# Antibody Fv variants against a Methanobrevibacter winged helix-turn-helix transcriptional regulator

Target sequence (residues cited without a prefix): MEEKLNKDEIWDLIGFIKISQTRYNTLKALEKDFLMPSEISRRTGIRTSQVSSALQKMKARGLVVCKNEHVRKGRIYMITEKGSMLLDMLDNNI

Starting Fv (heavy chain H: and light chain L:, each numbered sequentially): VH: EVKLLESGGGLVKPGGSLKLSCTASGIDVEYWIMSWVRQIPEKRLEWVASIGFESIIAYPDSVAGRFTISRDNVRNILYLQMSSLRSEDTALYYCARGRKFDYWGQGTLVTVSS VL: DIVMTQAAFSNPVTLGTSASISCRSTKSLFESDGRNSLYWYLQKPGQSPQLLIYQFDSLASGVPNRFSSSGSGTDFTLRISRVEAEDVGVYYCAQLEEIPKTFGGGTKLEIK

Predicted starting complex, target first:
Amino acid sequence: MEEKLNKDEIWDLIGFIKISQTRYNTLKALEKDFLMPSEISRRTGIRTSQVSSALQKMKARGLVVCKNEHVRKGRIYMITEKGSMLLDMLDNNI
Amino acid sequence: EVKLLESGGGLVKPGGSLKLSCTASGIDVEYWIMSWVRQIPEKRLEWVASIGFESIIAYPDSVAGRFTISRDNVRNILYLQMSSLRSEDTALYYCARGRKFDYWGQGTLVTVSS
Amino acid sequence: DIVMTQAAFSNPVTLGTSASISCRSTKSLFESDGRNSLYWYLQKPGQSPQLLIYQFDSLASGVPNRFSSSGSGTDFTLRISRVEAEDVGVYYCAQLEEIPKTFGGGTKLEIK
């Protein structure tokens, strides 16, 4: 069950993504696919280490999850419903 | 889970007005792009209106100036105010969530006839 | 406006065989970020449309992987392997990036 977000929390998340093109591009890459950091790196042109750092920060905020936390390599990430909602708001592309 | 329920359809004469409602649960309509899409039974789908963040709104030319999309974020209801109705506006009207229309209601029927 | 074109009917199919449904657009749907902005919906008899595929090749939640999309630019195909009785309905393609957002006329899939 997803918890309701209040407006302050939403505003903080918008700012968290907007300040970092790397976070935005990483989150956007997961909009349509489950991907590993190396795959996100290849699609976005962002170094894999920066992608991995962004994924950890976004995971801490509930915007993405790792599907296979137990592995050391080949971790696959997917966007959460909260992450999708945030992209819908940020893109606002009618 | 996510539920969208349209209401307010009915029979109306040409030139008349009607206000449709879409009651949402399981999501906050404030935080999603929300849309109206209509369908003549067993025929094509036609996008009618969208409302996004910060009240950004779009319509096709076929309804621009006659229809107004709005929402009440406290009551979690999406609206479509229709005026100057024409026979070609006869359709089943759905509300849909998001850029990709990933959730649809069951629709409410609007019949415009003399 | 981007016109989306579909044939109104597919050939009736035998259960367990494959079906293909075509869609053409009057303008390339290929976006600068490498995405194709093509969407597929299924409307089963008596139901609302449901999202099958978004952004060309991404399956919506709960959609089995026997559904797939292929094509490029202006020509697209939805493929259904091992057709089941519950796949009966009308399939719509759509582009949702340019205003006005537009749908194809729908292709009816029938079982022999």

All structures and binding outcomes were derived from prediction, and none was measured.

## The target's C-terminal tail

In step 1, incorporating H:F53D, H:R99K and L:E97T was predicted to reduce affinity. H:Phe53 had rested against target Ile14 and Met89, H:Arg99 had formed salt bridges with Glu31 and Asp91, and L:Glu97 had hydrogen-bonded to Asn93. The variant could not be placed reliably. Aspartate was plausibly a poor match for the hydrophobic patch, but the mutations were not separated.

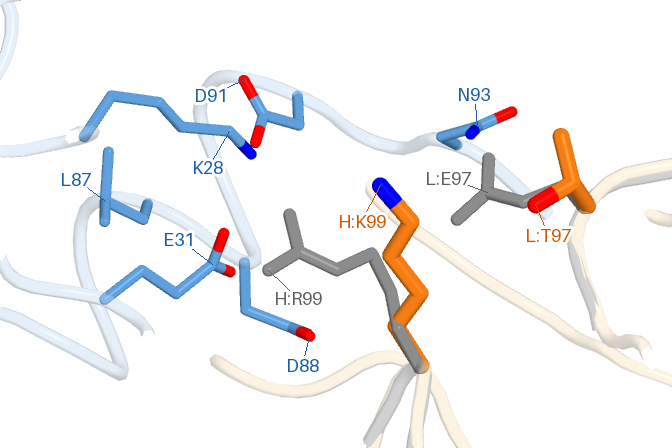
H:R99K and L:E97T superimposed on the parent pose near Glu31, Asp91 and Asn93, with old side chains gray, new ones orange and target residues blue. Throughout, dashed lines are the polar contacts of just the one model drawn; the description keeps to bonds found in a majority of the models.

Under the H:G52A and L:I99L variant of step 2, predicted interaction with the target was disfavoured. H:Gly52 had grazed Asn92 and Ile94, and L:Ile99 had lain against Ile94. No dependable binding mode emerged, so crowding by the added methyl group remained only a possibility.

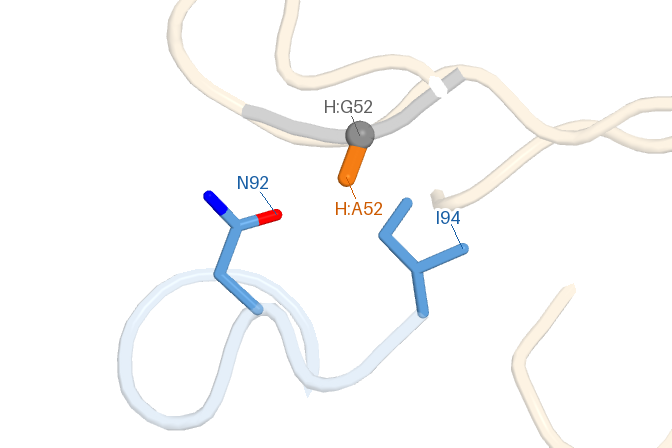
H:G52A superimposed on the parent pose beside Asn92 and Ile94.

In step 3, H:I33L with L:L96S was judged likely to be detrimental to binding. H:Ile33 had contacted Asp88, Asn92 and Ile94, with a hydrogen bond from its backbone to Asp88, while L:Leu96 had no consistent contact. The variant's position was uncertain, leaving the loss unexplained.

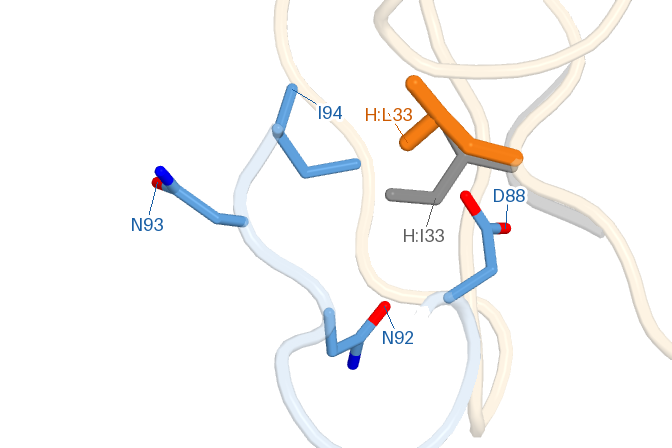
H:I33L superimposed on the parent pose among Asp88, Asn92, Asn93 and Ile94.

The step 4 binder, bearing H:I56K and L:E97S, was predicted to engage the target more tightly and became the parent sequence. H:Lys56 kept the Ile94 contact and added a hydrogen bond to the Asn92 backbone. Lysine's aliphatic stem and terminal amine may suit a tail offering both a hydrophobic side chain and exposed carbonyls. L:Ser97 gave up the Asn93 bond but removed a negative charge near an acidic surface. H:Arg99 reached the Asn93 backbone and moved away from both Asp91 and the like-charged Lys28.

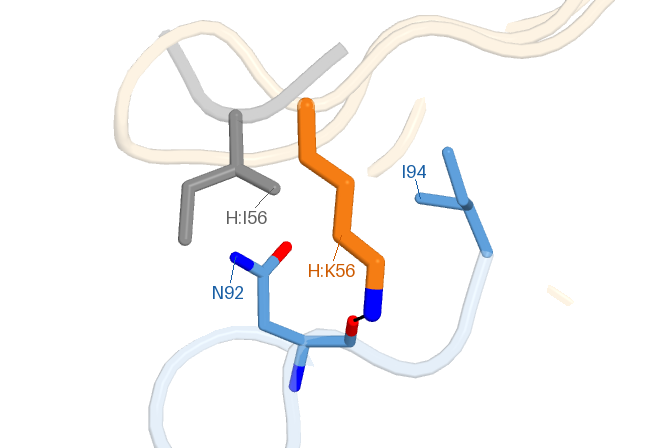
H:I56K beside Asn92 and Ile94.

Step 5 tested H:E30M with H:G52N, and the computed verdict was a loss. H:Glu30 had formed a salt bridge with Lys7, whereas methionine made no lasting contact. H:Asn52 hydrogen-bonded to Asn92 and lay against Ile94, and H:Phe53 gained contact with Trp11 and Ile14. These additions were apparently outweighed by the missing charge pair or by the cost of replacing glycine.

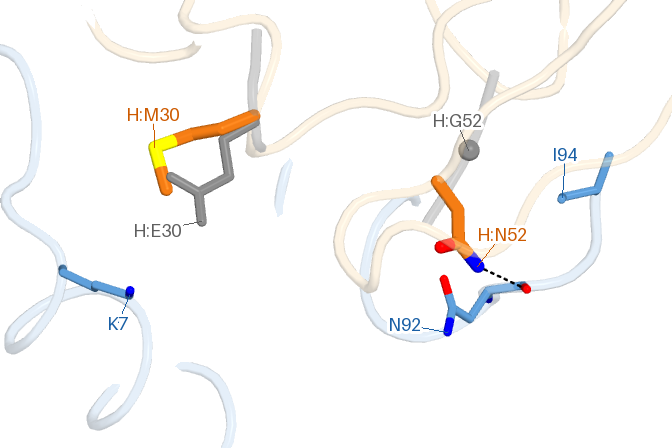
H:G52N and H:E30M with Lys7, Asn92 and Ile94.

In step 6, the predicted outcome of H:I33Q, L:S58A and L:E98N was an improvement, and all were carried forward. H:Gln33 retained the Ile94 contact, and a backbone hydrogen bond to Asp88 replaced isoleucine's looser contacts with Asp88 and Asn92. An amide may suit these largely polar surroundings. L:Ala58 exchanged a hydrogen bond to the Lys32 backbone for simple packing, and L:Asn98 removed another negative charge without making steady contact. H:Phe53 also settled against Trp11 and Ile14. No single mutation could be credited.

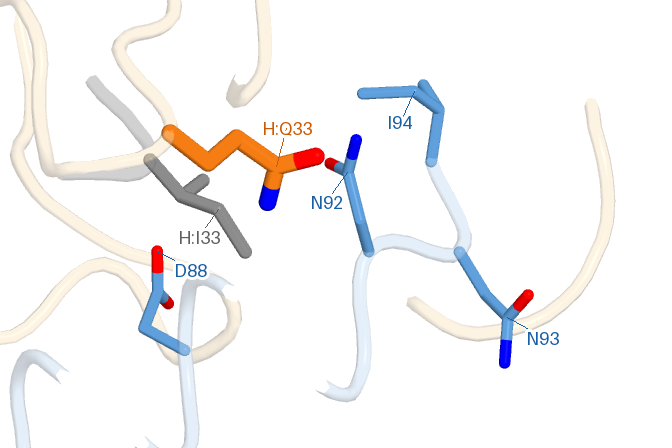
H:I33Q among Asp88, Asn92, Asn93 and Ile94.

In step 7, incorporating H:G52F and L:I99Y was predicted to reduce affinity sharply. Both parent residues had bordered Ile94, the glycine only lightly. Aromatic rings there may have left too little room for the tail, although the modelled complex was too uncertain to show this.

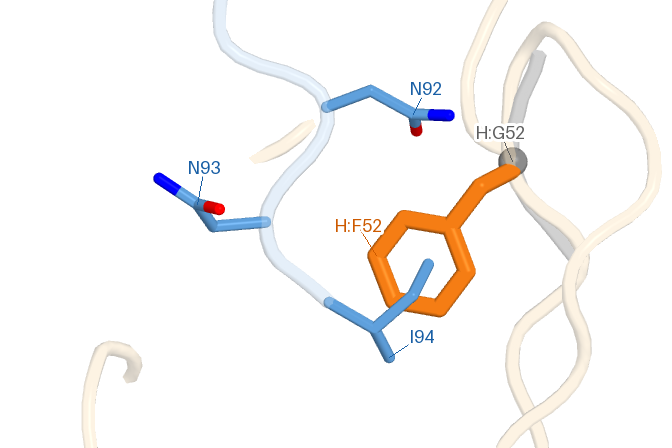
H:G52F superimposed on the parent pose near Asn92, Asn93 and Ile94.

## CDR-H1 and the helical face

Under the H:W32K and L:Q55I variant of step 8, predicted interaction was strongly disfavoured. H:Trp32 had covered Glu81, Ser84, Met85 and Asp88 along one helix, whereas lysine made only a salt bridge with Asp88. The backbone bonds from H:Gln33 and H:Arg99 to Asp88 disappeared, as did the salt bridge between H:Arg97 and Glu81. L:Ile55 still touched Lys32 but lost a backbone hydrogen bond. The broad indole ring probably helped seat its neighbours in a way a charge pair could not.

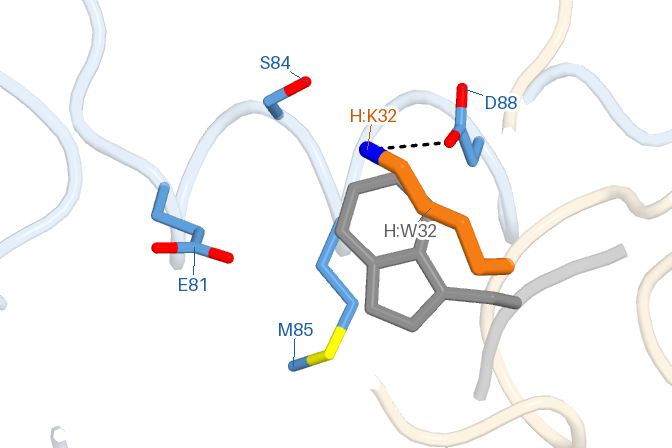
H:W32K against Glu81, Ser84, Met85 and Asp88.

In step 9, H:D28H with H:G98K was judged likely to be neutral for binding, and the parent sequence was retained. H:His28 traded a salt bridge with Lys4 for contact with Glu2, including a backbone hydrogen bond. H:Lys98 paired with Glu81, where glycine had only skimmed Asp88. These gains appeared to be offset, as H:Glu30 lost its salt bridge with Lys7 and H:Arg99 its backbone bond to Asp88.

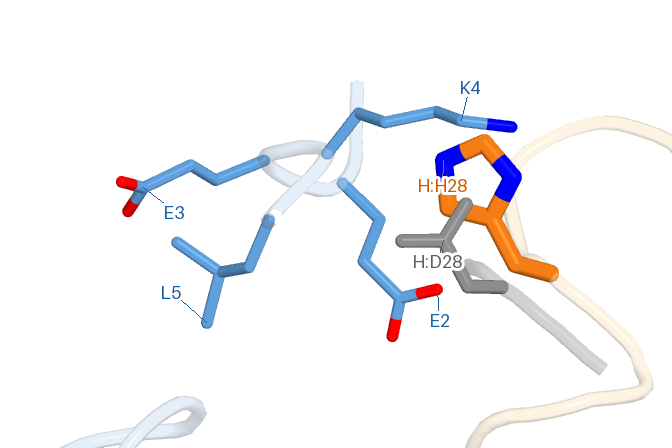
H:D28H near Glu2, Glu3, Lys4 and Leu5.

The step 10 binder, bearing H:Y31Q and L:S97R, was predicted to engage the target much less tightly than the parent sequence. H:Tyr31 had sat against Ile10, Met85 and Met89, but glutamine left this hydrophobic patch for Lys4. L:Arg97, replacing a serine at the edge of Ile94, paired with Glu31 and hydrogen-bonded to Ser84. The binder shifted, parting H:Trp32 from Ser84 and L:Asp57 from Lys32. The new polar contacts seemingly did not compensate for the ring's removal and the displacement.

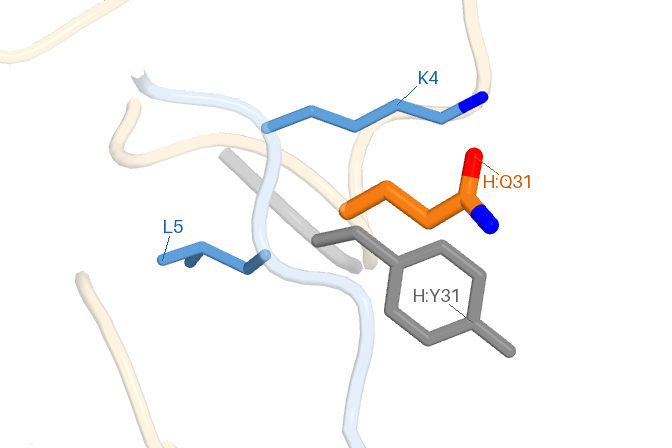
H:Y31Q near Lys4 and Leu5, with the earlier binder superimposed on the new pose.

Step 11 tested H:Y31H with L:I99L, and the computed verdict was a gain, giving a new parent sequence. H:His31 preserved the contacts with Ile10, Met85 and Met89 and added Leu5, suggesting that a compact ring fitted well. L:Leu99, also present in the unsuccessful step 2, only brushed Asn93 and Ile94. H:Gln33 gained a hydrogen bond to Asn93, and H:Arg99 gained salt bridges with Glu31 and Asp88. In exchange, H:Phe53 and H:Lys56 lost their bonds to Asn92, and H:Asp28 its pairing with Lys4.

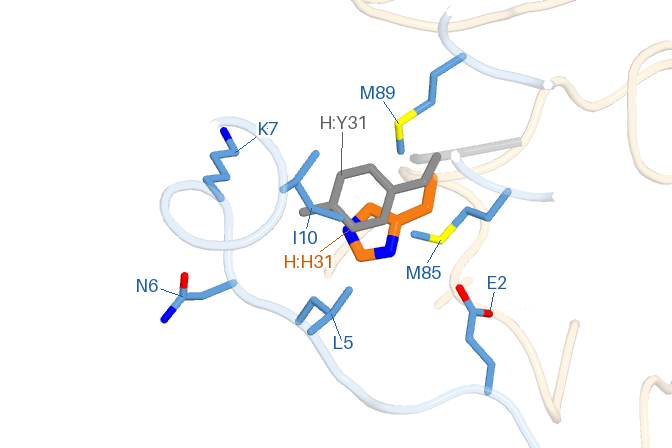
H:Y31H among Leu5, Ile10, Met85 and Met89.

## The charged contacts and their surroundings

In step 12, the predicted outcome of H:K56G and H:R97T was a large loss. H:Lys56 had held Ile94 by packing and by a hydrogen bond to its backbone, and H:Arg97 had paired with Glu81. No credible placement was found for the variant. Removing two long cationic side chains plausibly weakened the hold on both tail and helix.

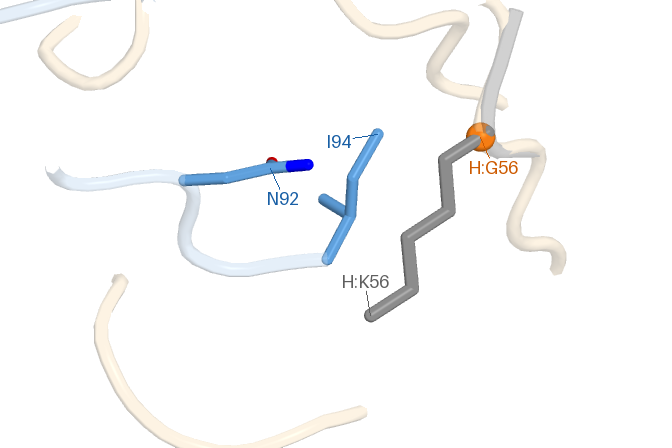
H:K56G superimposed on the parent pose beside Asn92 and Ile94.

In step 13, incorporating H:H31Y and L:R35D was predicted to reduce affinity. The restored tyrosine covered Ile10, Met85 and Met89 but not Leu5. L:Arg35 had paired with Asp91 despite lying near Lys28, whereas aspartate engaged neither. H:Phe53 regained Asn92, but H:Gln33, L:Leu96 and L:Lys101 lost hydrogen bonds to Asn93. Relieving the repulsion from Lys28 was apparently not worth these losses.

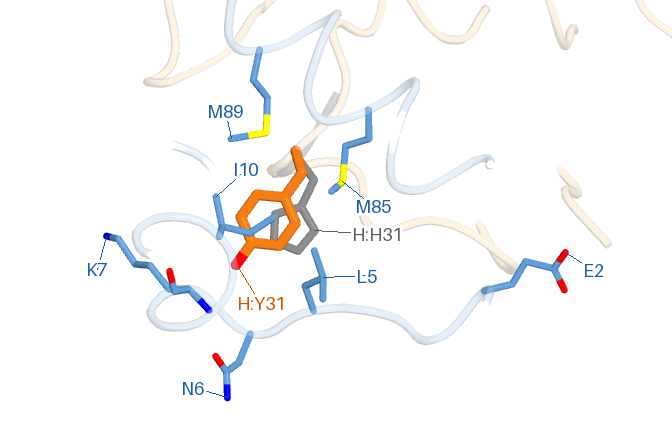
H:H31Y among Leu5, Ile10, Met85 and Met89.

Under the H:H31F, H:R99K and L:R35D variant of step 14, predicted interaction was strongly disfavoured. Phenylalanine also missed Leu5, and L:Asp35 again made no stable contact. H:Arg99 had formed salt bridges with Glu31, Asp88 and Asp91. Lysine kept only the last, although it hydrogen-bonded to the backbone of Asp91 and Asn93. The larger loss than in step 13 suggested that arginine's broad guanidinium group served this acidic cluster better, though the ring at H:31 also differed.

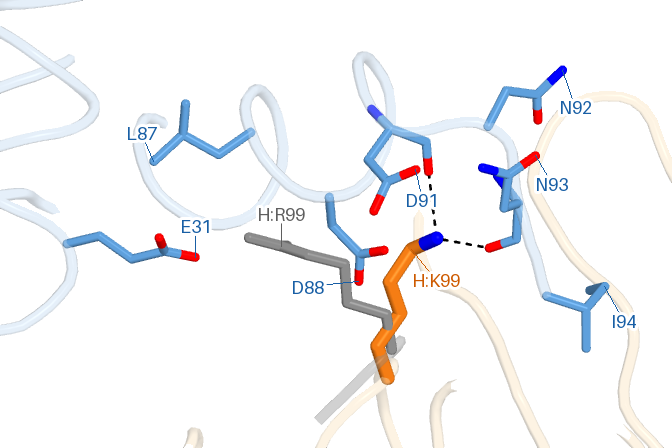
H:R99K near Glu31, Asp88, Asp91 and Asn93.

In step 15, H:S50L, H:G52T and L:Y54L were together judged likely to be highly detrimental to binding. H:Ser50 had rested against Ile94 with H:Gly52 just alongside, and the framework residue L:Tyr54 had hydrogen-bonded to the Glu31 backbone. The variant's binding mode was unresolved. Added bulk around Ile94 and removal of the tyrosine hydroxyl were both possible causes.

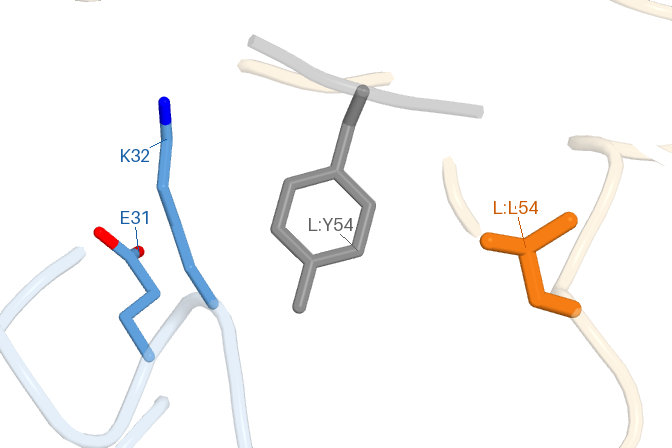
L:Y54L superimposed on the parent pose beside Glu31 and Lys32.

## The assembled interface

The best design was that of step 11, carrying H:Y31H, H:I33Q, H:I56K, L:S58A, L:E97S, L:E98N and L:I99L. Its interface was modelled with confidence, and its predicted binding was far better than that of the starting Fv.

Final sequence: VH: EVKLLESGGGLVKPGGSLKLSCTASGIDVEHWQMSWVRQIPEKRLEWVASIGFESKIAYPDSVAGRFTISRDNVRNILYLQMSSLRSEDTALYYCARGRKFDYWGQGTLVTVSS VL: DIVMTQAAFSNPVTLGTSASISCRSTKSLFESDGRNSLYWYLQKPGQSPQLLIYQFDALASGVPNRFSSSGSGTDFTLRISRVEAEDVGVYYCAQLSNLPKTFGGGTKLEIK

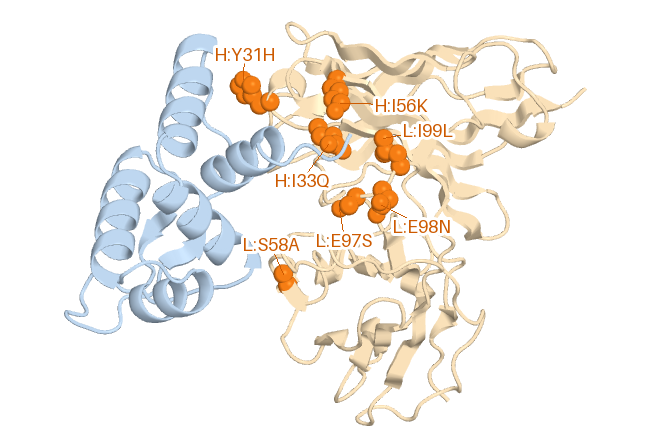
The final complex, with the target pale blue, the binder pale orange and side chains differing from the start shown as orange spheres.

Because mutations were always combined, the preferences of individual positions remained inferences. On the helical face, the predictions favoured rings: histidine at H:31 over Leu5, Ile10, Met85 and Met89, tryptophan at H:32 along Glu81 to Asp88, and phenylalanine at H:53 against Trp11, Ile14 and Met89. The acidic residues were best met by arginines, with H:Arg97 at Glu81, H:Arg99 at Glu31, Asp88 and Asp91, and L:Arg35 at Asp91.

At the tail, the predictions favoured H:Gln33 and H:Lys56, which combined hydrogen bonding with packing around Ile94, alongside small residues at H:50 and H:52. They disfavoured every variant that replaced H:Gly52, exchanged an interface ring for a non-aromatic side chain or removed one of these arginines, even when new polar contacts formed.